# Exploring a minibinder on a bacterial beta-barrel

The surface this binder covers is a stretch of largely nonpolar beta strands, bordered by a loop carrying charged side chains. It belongs to an outer membrane protein beta-barrel domain-containing protein from Bradyrhizobium. All structures and outcomes here are computed, and none comes from an assay.

Target sequence: MIFEPRYVVAAFGLIVSSPLVHAEEKEPLAVIELGAATERSIQDGTYSAGPSAAVEFPVIKDWLEIETGISPLFRAGQTEWQADVLFKKPFTINEHVEFMVGAGPQLSYATAGGGTKVAGEFAMEWMIWPTKDRKFGWFIEPTYSVTLNKGHEQAIGLTGGLMIALY

Starting binder sequence: DKKKKDDDDLKLQKAIVKAVIKAADKGIESASKKLDSIKDKNSPEAIFLKVIIALLKIIIAILEKYLERN

Here is the predicted structure of the unmutated complex.
């Protein structure tokens, strides 16, 4: 009632269509993240899981990175497709590890007639680069989400996988 | 041998990028066909498909810029 899904979904589309501010020197153009995601509903304890793919790119050096991704999450009897845009602040821990905190909108669509839901998503991410050339690595990303729809469904999630940095 | 390793890494990265672009193009094609079959272009499913197509196009643009650079 407070939110019309059309306007919220349109706003999400506008956010991801915003012009990109090009990162300054010595950062990758983008990082591809490929992995698996799991999610557990806090309200009913159900689990879902599926593959996840995302691209992360710097916008303001050392201050702002944007990640956008798509994840089909499977549970008994249905698939929930999730798309998100996360605005993340990076912190360099050492030459091998970066930590990020972020937040942003998540849009989901359930194939079994649940319709489209909009959520706020909060994430932490550790990016681990085993070699100093930082071309390949892995990540782990716990998340927390709250739907903006009536009921304010909450979920905790965990995504992890491989990274490919593109310079 | 450092130069050879760097050349091999670039070859691998390009192959992965091209595969991701190909998968994204197929995703756009599938989503577009589904979207065309939906009567109400303002329905929740149609709007979600439009968002997915837009995201995939952004991803392709970034990855194609990488390929131009390298």
């Amino acid at each position: 009632m407070i939110f019309e899904p059309r306007y919220v979904v349109a706003a999400f589309g506008l956010i991801v269509s915003s012009p990109l501010v090009h990162a300054e020197e010595k950062e990758p153009l983008a990082v591809i993240e490929l992995g698996a995601a799991t999610e557990r509903s806090i309200q009913d304890g159900t689990y879902s899981a599926g593959p996840s793919a995302a691209v992360e790119f710097p916008v303001i050096k050392d201050w702002l990175e944007i990640e956008t991704g798509i994840s089909p999450l499977f549970r008994a009897g249905q698939t929930e497709w999730q798309a998100d845009v996360l605005f993340k602040k990076p912190f360099t821990i050492n030459e091998h590890v970066e930590f990020m905190v972020g937040a942003g909108p998540q849009l989901s669509y359930a194939t079994a007639g649940g319709g489209t839901k909009v959520a706020g998503e909060f994430a932490m991410e550790w990016m681990i680069w085993p070699t100093k050339d930082r071309k390949f690595g892995w990540f782990i990303e716990p998340t927390y989400s709250v739907t903006l729809n009536k009921g304010h469904e909450q979920a905790i999630g965990l995504t992890g996988g491989l990274m490919i940095a593109l310079y | 041998d450092k130069k050879k390793k760097d050349d091999d890494d670039l070859k691998l990265q390009k192959a992965i990028v091209k595969a991701v672009i190909k998968a994204a193009d197929k995703g756009i094609e599938s989503a577009s066909k589904k979207l065309d079959s939906i009567k109400d272009k303002n329905s929740p499913e149609a709007i979600f498909l439009k968002v997915i197509i837009a995201l995939l196009k952004i991803i392709i643009a970034i990855l194609e810029k990488y390929l131009e650079r390298n």

The 70-residue binder meets the target with two helices. Each variant makes one or two replacements in the working design, the best so far, and is compared with it. The working design changes only when a variant is kept.

## Variant 1: L55I

The binder's Leu55, in helix 2, only grazes target Thr68 and Ala83. What does its isomer isoleucine do here?

Prediction: The variant ranks about level. Ile55 packs against target Ile70, and binder Lys5 now sits near the like-charged target Lys135. Rearranging the same nonpolar atoms seems to bring no net benefit.

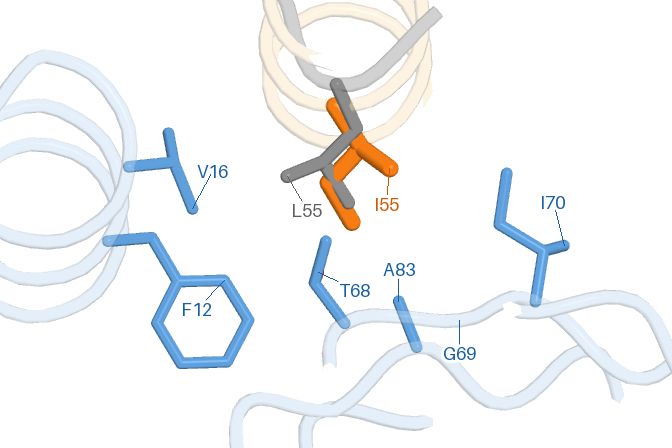
L55I near target Thr68, Ile70 and Ala83, with the old side chain gray, the new one orange and target residues blue. The close-ups each come from a single predicted structure, whose polar contacts are dashed; only those that persist from model to model count as bonds in the text.

## Variant 2: Q13D and I52L

In helix 1, binder Gln13 rests on target Phe136 and hydrogen-bonds to the backbone of target Ala165. In helix 2, Ile52 touches target Ile70. How do aspartate and leucine compare?

Prediction: The pair ranks lower, and its placement on the target is uncertain. The shorter, charged aspartate may miss the backbone bond, but either replacement could be responsible.

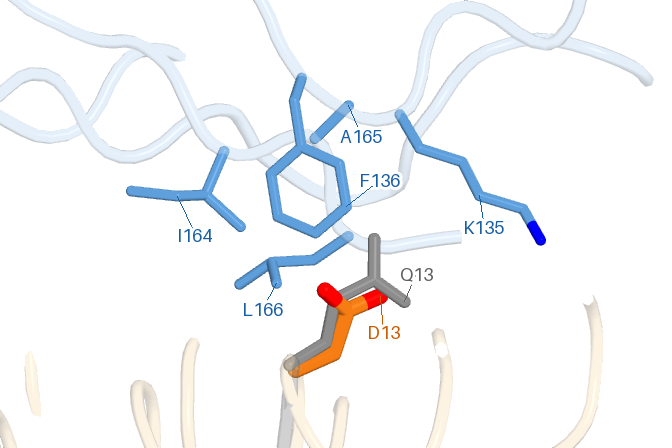
Q13D, laid onto the earlier design's pose, near target Phe136, Ile164 and Ala165.

## Variant 3: I62S

Binder Ile62, in helix 2, lies against target Phe57. What follows from a small, polar serine?

Prediction: I62S is predicted to impair binding, and no reliable pose emerges. Serine probably offers the aromatic ring too little nonpolar surface.

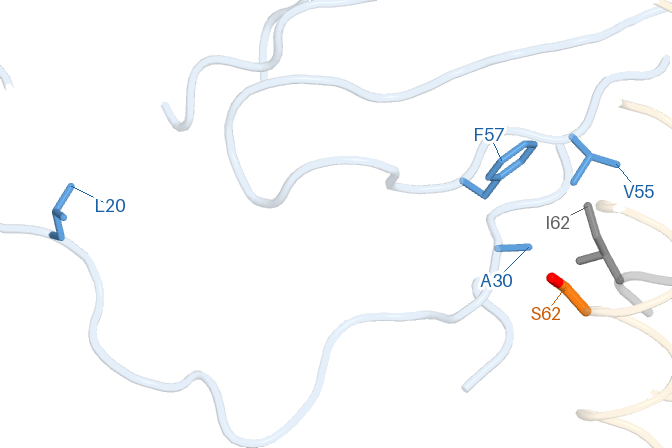
I62S near target Ala30, Val55 and Phe57.

## Variant 4: L63P

Next along the helix, binder Leu63 packs against target Ile32. How does proline fare?

Prediction: This variant ranks lower, with its docking in doubt. Proline lacks the amide hydrogen needed within a helix, so it may distort the backbone as well as remove leucine's contact.

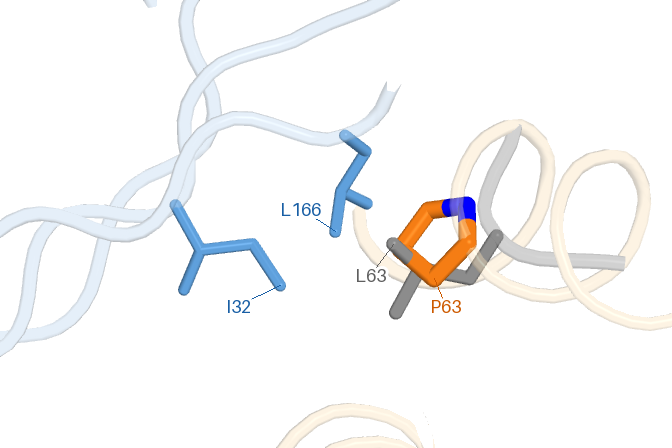
L63P near target Ile32 and Leu166.

## Variant 5: N70T

The binder's terminal Asn70, just beyond helix 2, brushes target Tyr167. What happens with threonine?

Prediction: Binding is predicted to diminish, and the complex cannot be modelled with confidence. So faint an original contact does not explain the loss.

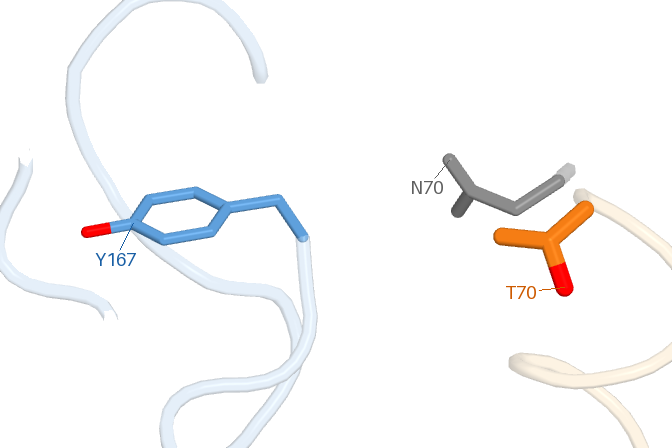
N70T beside target Tyr167.

## Variant 6: I52S

Binder Ile52 sits on Ile70 of a target strand. What does serine make of that position?

Prediction: I52S ranks lower and has no dependable pose. A small hydroxyl side chain is likely a poor partner for the target's hydrocarbon.

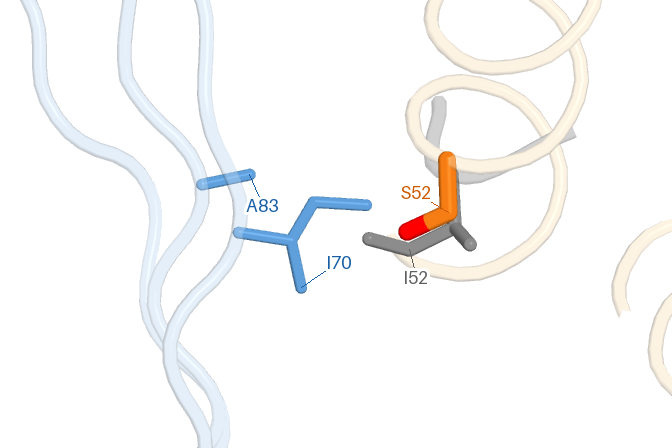
I52S near target Ile70 and Ala83.

## Variant 7: F48W

Binder Phe48, early in helix 2, nestles among target Trp81, Leu107, Ser108 and Tyr109. How does the larger tryptophan compare?

Prediction: The replacement is predicted to impair binding, leaving the binder's position unclear. A site that accommodates one ring may lack room for two fused rings.

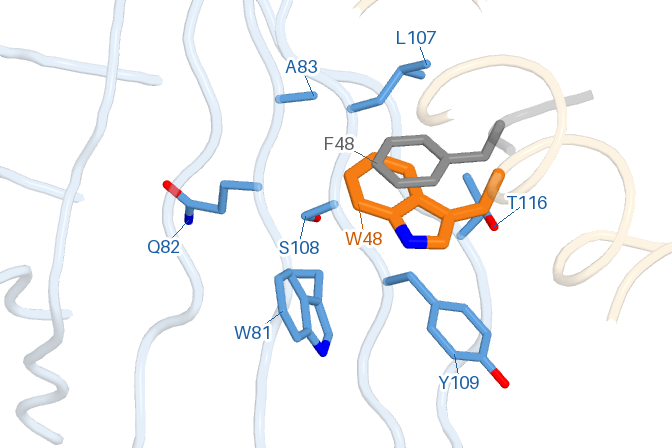
F48W among target Trp81, Leu107, Ser108 and Tyr109.

## Variant 8: Y66F

Near the end of helix 2, binder Tyr66 lies on target Leu166 and Tyr167. What is the effect of removing its hydroxyl?

Prediction: Y66F is predicted to improve binding and joins the working design. Phe66 touches the same two residues. The hydroxyl had no evident hydrogen-bond partner on the target, so a plain ring may suit this nonpolar spot better.

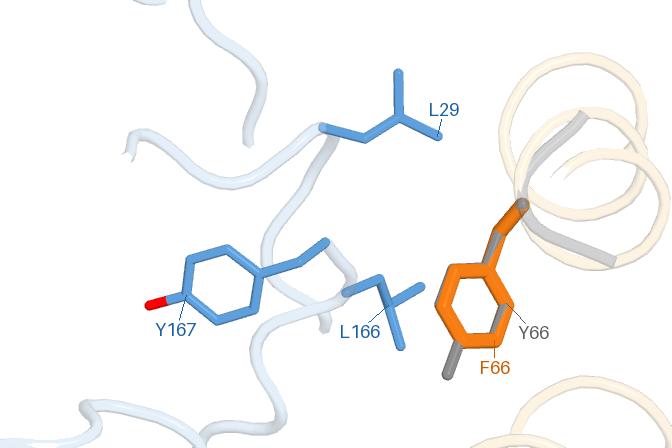
Y66F near target Leu29, Leu166 and Tyr167.

## Variant 9: A46G and L55Q

Binder Ala46, in helix 2, has no lasting target contact, while Leu55 skims target Thr68, Ala83, Asp84 and Val85. What do glycine and glutamine bring?

Prediction: The variant ranks much higher, and both replacements are kept. Gly46 also makes no steady contact. Gln55 hydrogen-bonds to target Thr68 and the backbones of target Gly69 and Asp84, and packs on target Ile70. Its amide can satisfy polar groups that neither leucine nor isoleucine can. That is a plausible explanation, though neither replacement is tested alone.

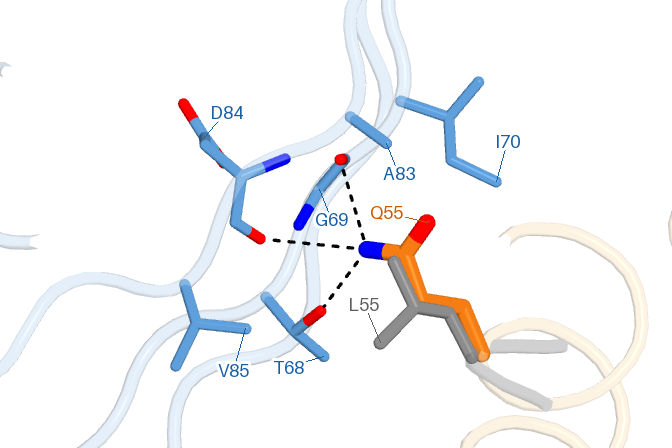
L55Q near target Thr68, Gly69, Ile70 and Asp84.

## Variant 10: I62V

Binder Ile62 still leans on target Phe57. How does valine, one carbon smaller, perform?

Prediction: It ranks lower. Val62 loses that contact and only grazes target Leu29, Ala30 and Val55. Together with the serine result, this suggests the position needs reach as well as nonpolar character.

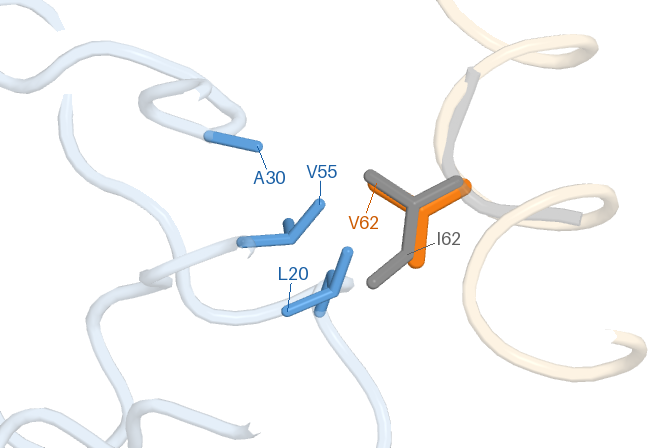
I62V, with the old binder laid onto the new pose, near target Leu20, Ala30 and Val55.

## Variant 11: P44Y

At the start of helix 2, binder Pro44 touches target Thr116 and hydrogen-bonds to it through its own backbone. What does tyrosine change?

Prediction: P44Y is predicted to diminish binding sharply. Tyr44 retains both interactions, so the contacts leave the drop unexplained. A bulky ring may be awkward here.

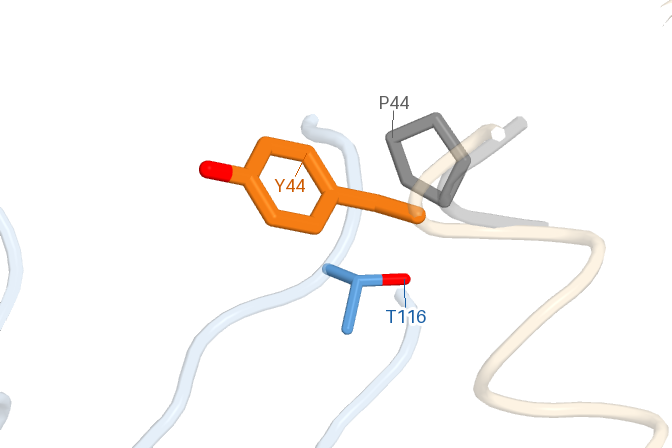
P44Y beside target Thr116.

## Variant 12: Q13D and P44N

Binder Gln13 engages target Phe136 and the Ala165 backbone, and Pro44 engages target Thr116. How do aspartate and asparagine fare in their places?

Prediction: The combination ranks far lower, without a trustworthy pose. Both variants containing Q13D lose ground, which casts suspicion on it, but each includes a second replacement.

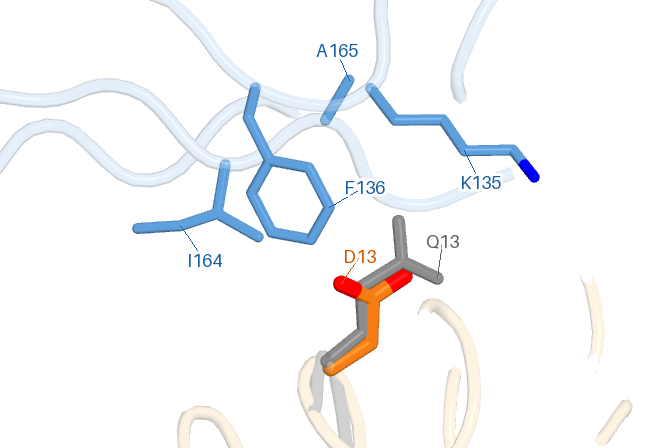
Q13D, laid onto the earlier design's pose, near target Lys135, Phe136 and Ala165.

## Variant 13: L56G

Binder Leu56, midway along helix 2, packs against target Ile70. What happens when glycine removes the side chain?

Prediction: L56G is predicted to boost binding and is carried forward. Gly56 has no persistent target contact, and binder Gln55 also stops packing on target Ile70. These losses do not explain the gain, though less bulk might let the helix settle more comfortably.

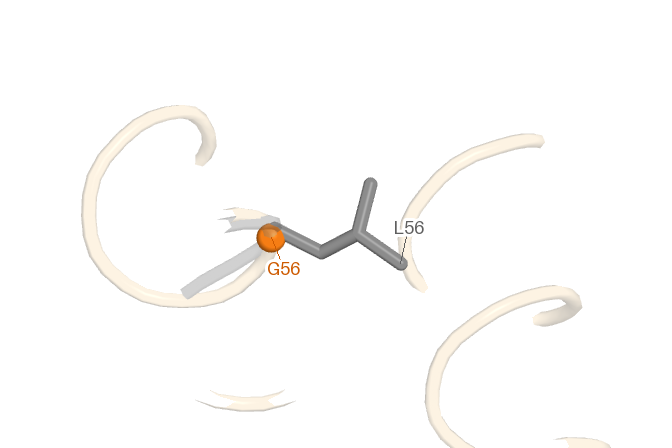
L56G, with the old binder laid onto the new pose and no target residue close enough to draw.

## Variant 14: E45R

Binder Glu45, early in helix 2, rests against target Tyr109. What does reversing its charge do?

Prediction: The variant ranks lower, even though Arg45 keeps the packing and adds a hydrogen bond to that tyrosine. The contacts give no reason. One possibility is that a negative charge better suits the partially positive start of a helix.

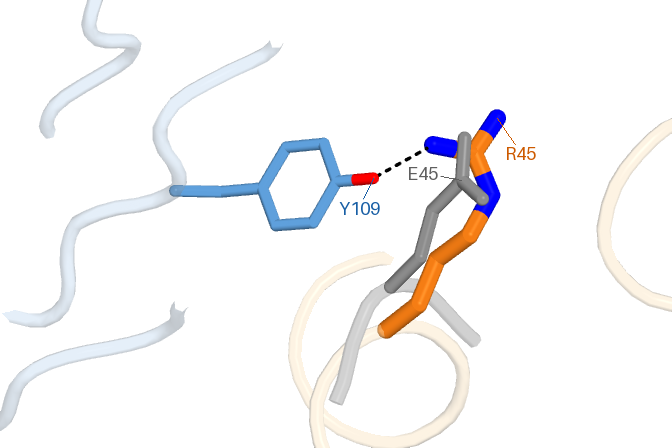
E45R beside target Tyr109.

## Variant 15: F66M

Binder Phe66 now packs on target Leu166. How does flexible methionine compare?

Prediction: A large loss of binding is predicted, and the pose becomes uncertain. Since both tyrosine and phenylalanine hold this contact, a flat, rigid ring may matter beyond being nonpolar.

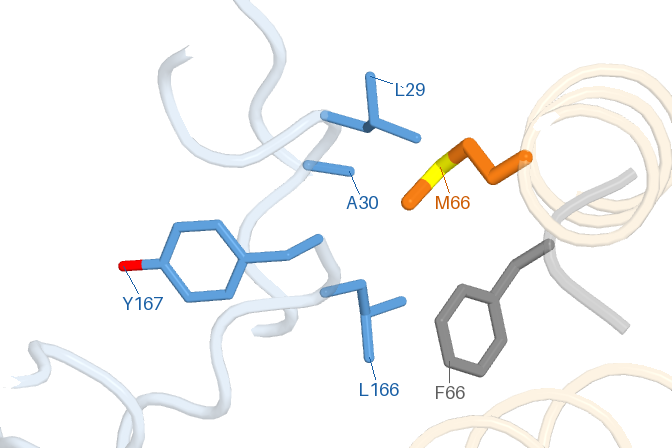
F66M near target Leu29, Leu166 and Tyr167.

## Variant 16: E45R and R69I

Binder Glu45 contacts target Tyr109, while Arg69, at the far end of helix 2, lightly touches target Leu29 and Tyr167. What comes of arginine at the first position and isoleucine at the second?

Prediction: Together they rank much lower. Arg45 packs on target Tyr109 without a hydrogen bond, Ile69 grazes target Tyr167, and binder Gln13 gains contact with target Leu166. The drop exceeds that of E45R alone, suggesting an added cost from R69I that the contacts do not readily explain.

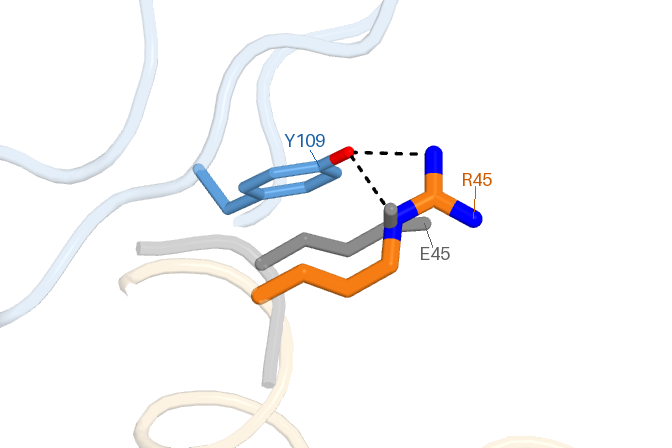
E45R beside target Tyr109.

## Variant 17: P44E

Binder Pro44 meets target Thr116 through packing and a backbone hydrogen bond. What does glutamate do there?

Prediction: Predicted binding is essentially unchanged, so proline stays. Glu44 preserves both interactions, touches target Gly115 and adds a hydrogen bond to the Thr116 backbone. The position appears to tolerate a flexible acidic side chain better than tyrosine's ring.

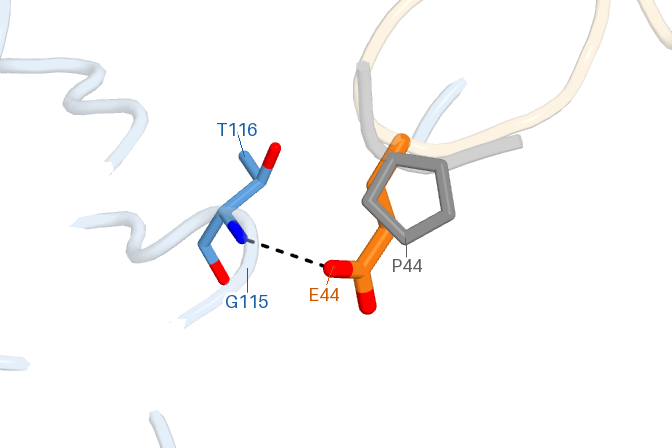
P44E near target Gly115 and Thr116.

## Variant 18: D9P and P44E

In helix 1, binder Asp9 forms a salt bridge with target Lys135, packs against it and Phe136, and lies near the like-charged target Asp133. Binder Pro44 contacts target Thr116. What follows from proline at 9 and glutamate at 44?

Prediction: The pair is predicted to impair binding severely. Glu44 makes the same contacts as it does alone, but Pro9 merely brushes target Lys135. Salt bridges from binder Lys5 to target Asp133 and binder Asp6 to target Lys135 also disappear. Because P44E alone is neutral, D9P is the likely cause, removing a charge and perhaps distorting helix 1.

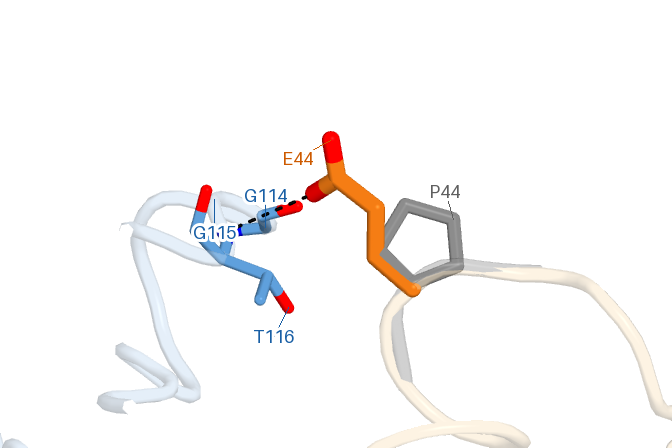
P44E near target Gly114, Gly115 and Thr116.

## The resulting design

The best design overall is variant 13, carrying A46G, L55Q, L56G and Y66F. It ranks far higher than the starting binder, and its interface is predicted with confidence.

Final binder sequence: DKKKKDDDDLKLQKAIVKAVIKAADKGIESASKKLDSIKDKNSPEGIFLKVIIAQGKIIIAILEKFLERN

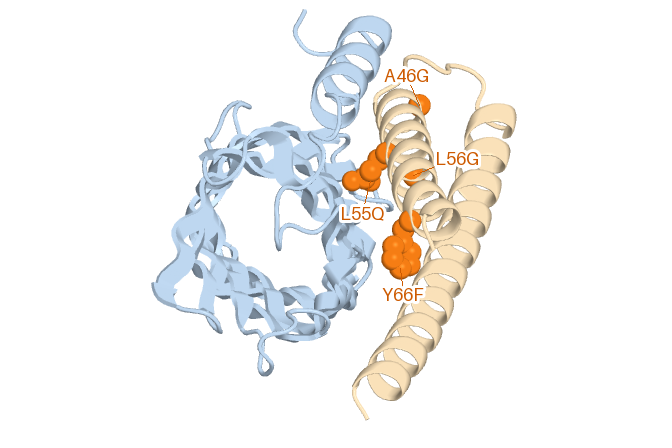
The final complex, with the target pale blue, the binder pale orange and side chains that differ from the start as orange spheres.

## What this target wants from a binder

Along helix 2, the predictions favor closely fitted nonpolar side chains. These are Phe48 at target Trp81, Leu107 and Tyr109, Ile52 at target Ile70, Ile62 at target Phe57, Leu63 at target Ile32, and Phe66 at target Leu166. Amid them, binder Gln55 hydrogen-bonds to target Thr68 and the Gly69 backbone, although its benefit is seen only together with Gly46. Glycine is preferred to leucine at binder position 56, and proline or glutamate serves at 44.

On helix 1, the models favor keeping Lys5, Asp6 and Asp9 opposite the target's charged Asp133 and Lys135. They also support retaining binder Gln13 against target Phe136 and the Ala165 backbone.

In the binder, the predictions argue against proline at 9 or 63, smaller side chains at 52 or 62, tryptophan at 48, tyrosine at 44, arginine at 45, methionine at 66 and threonine at 70. Extra contacts alone are a poor guide: one variant gains a hydrogen bond and ranks lower, while another gives up packing and ranks higher.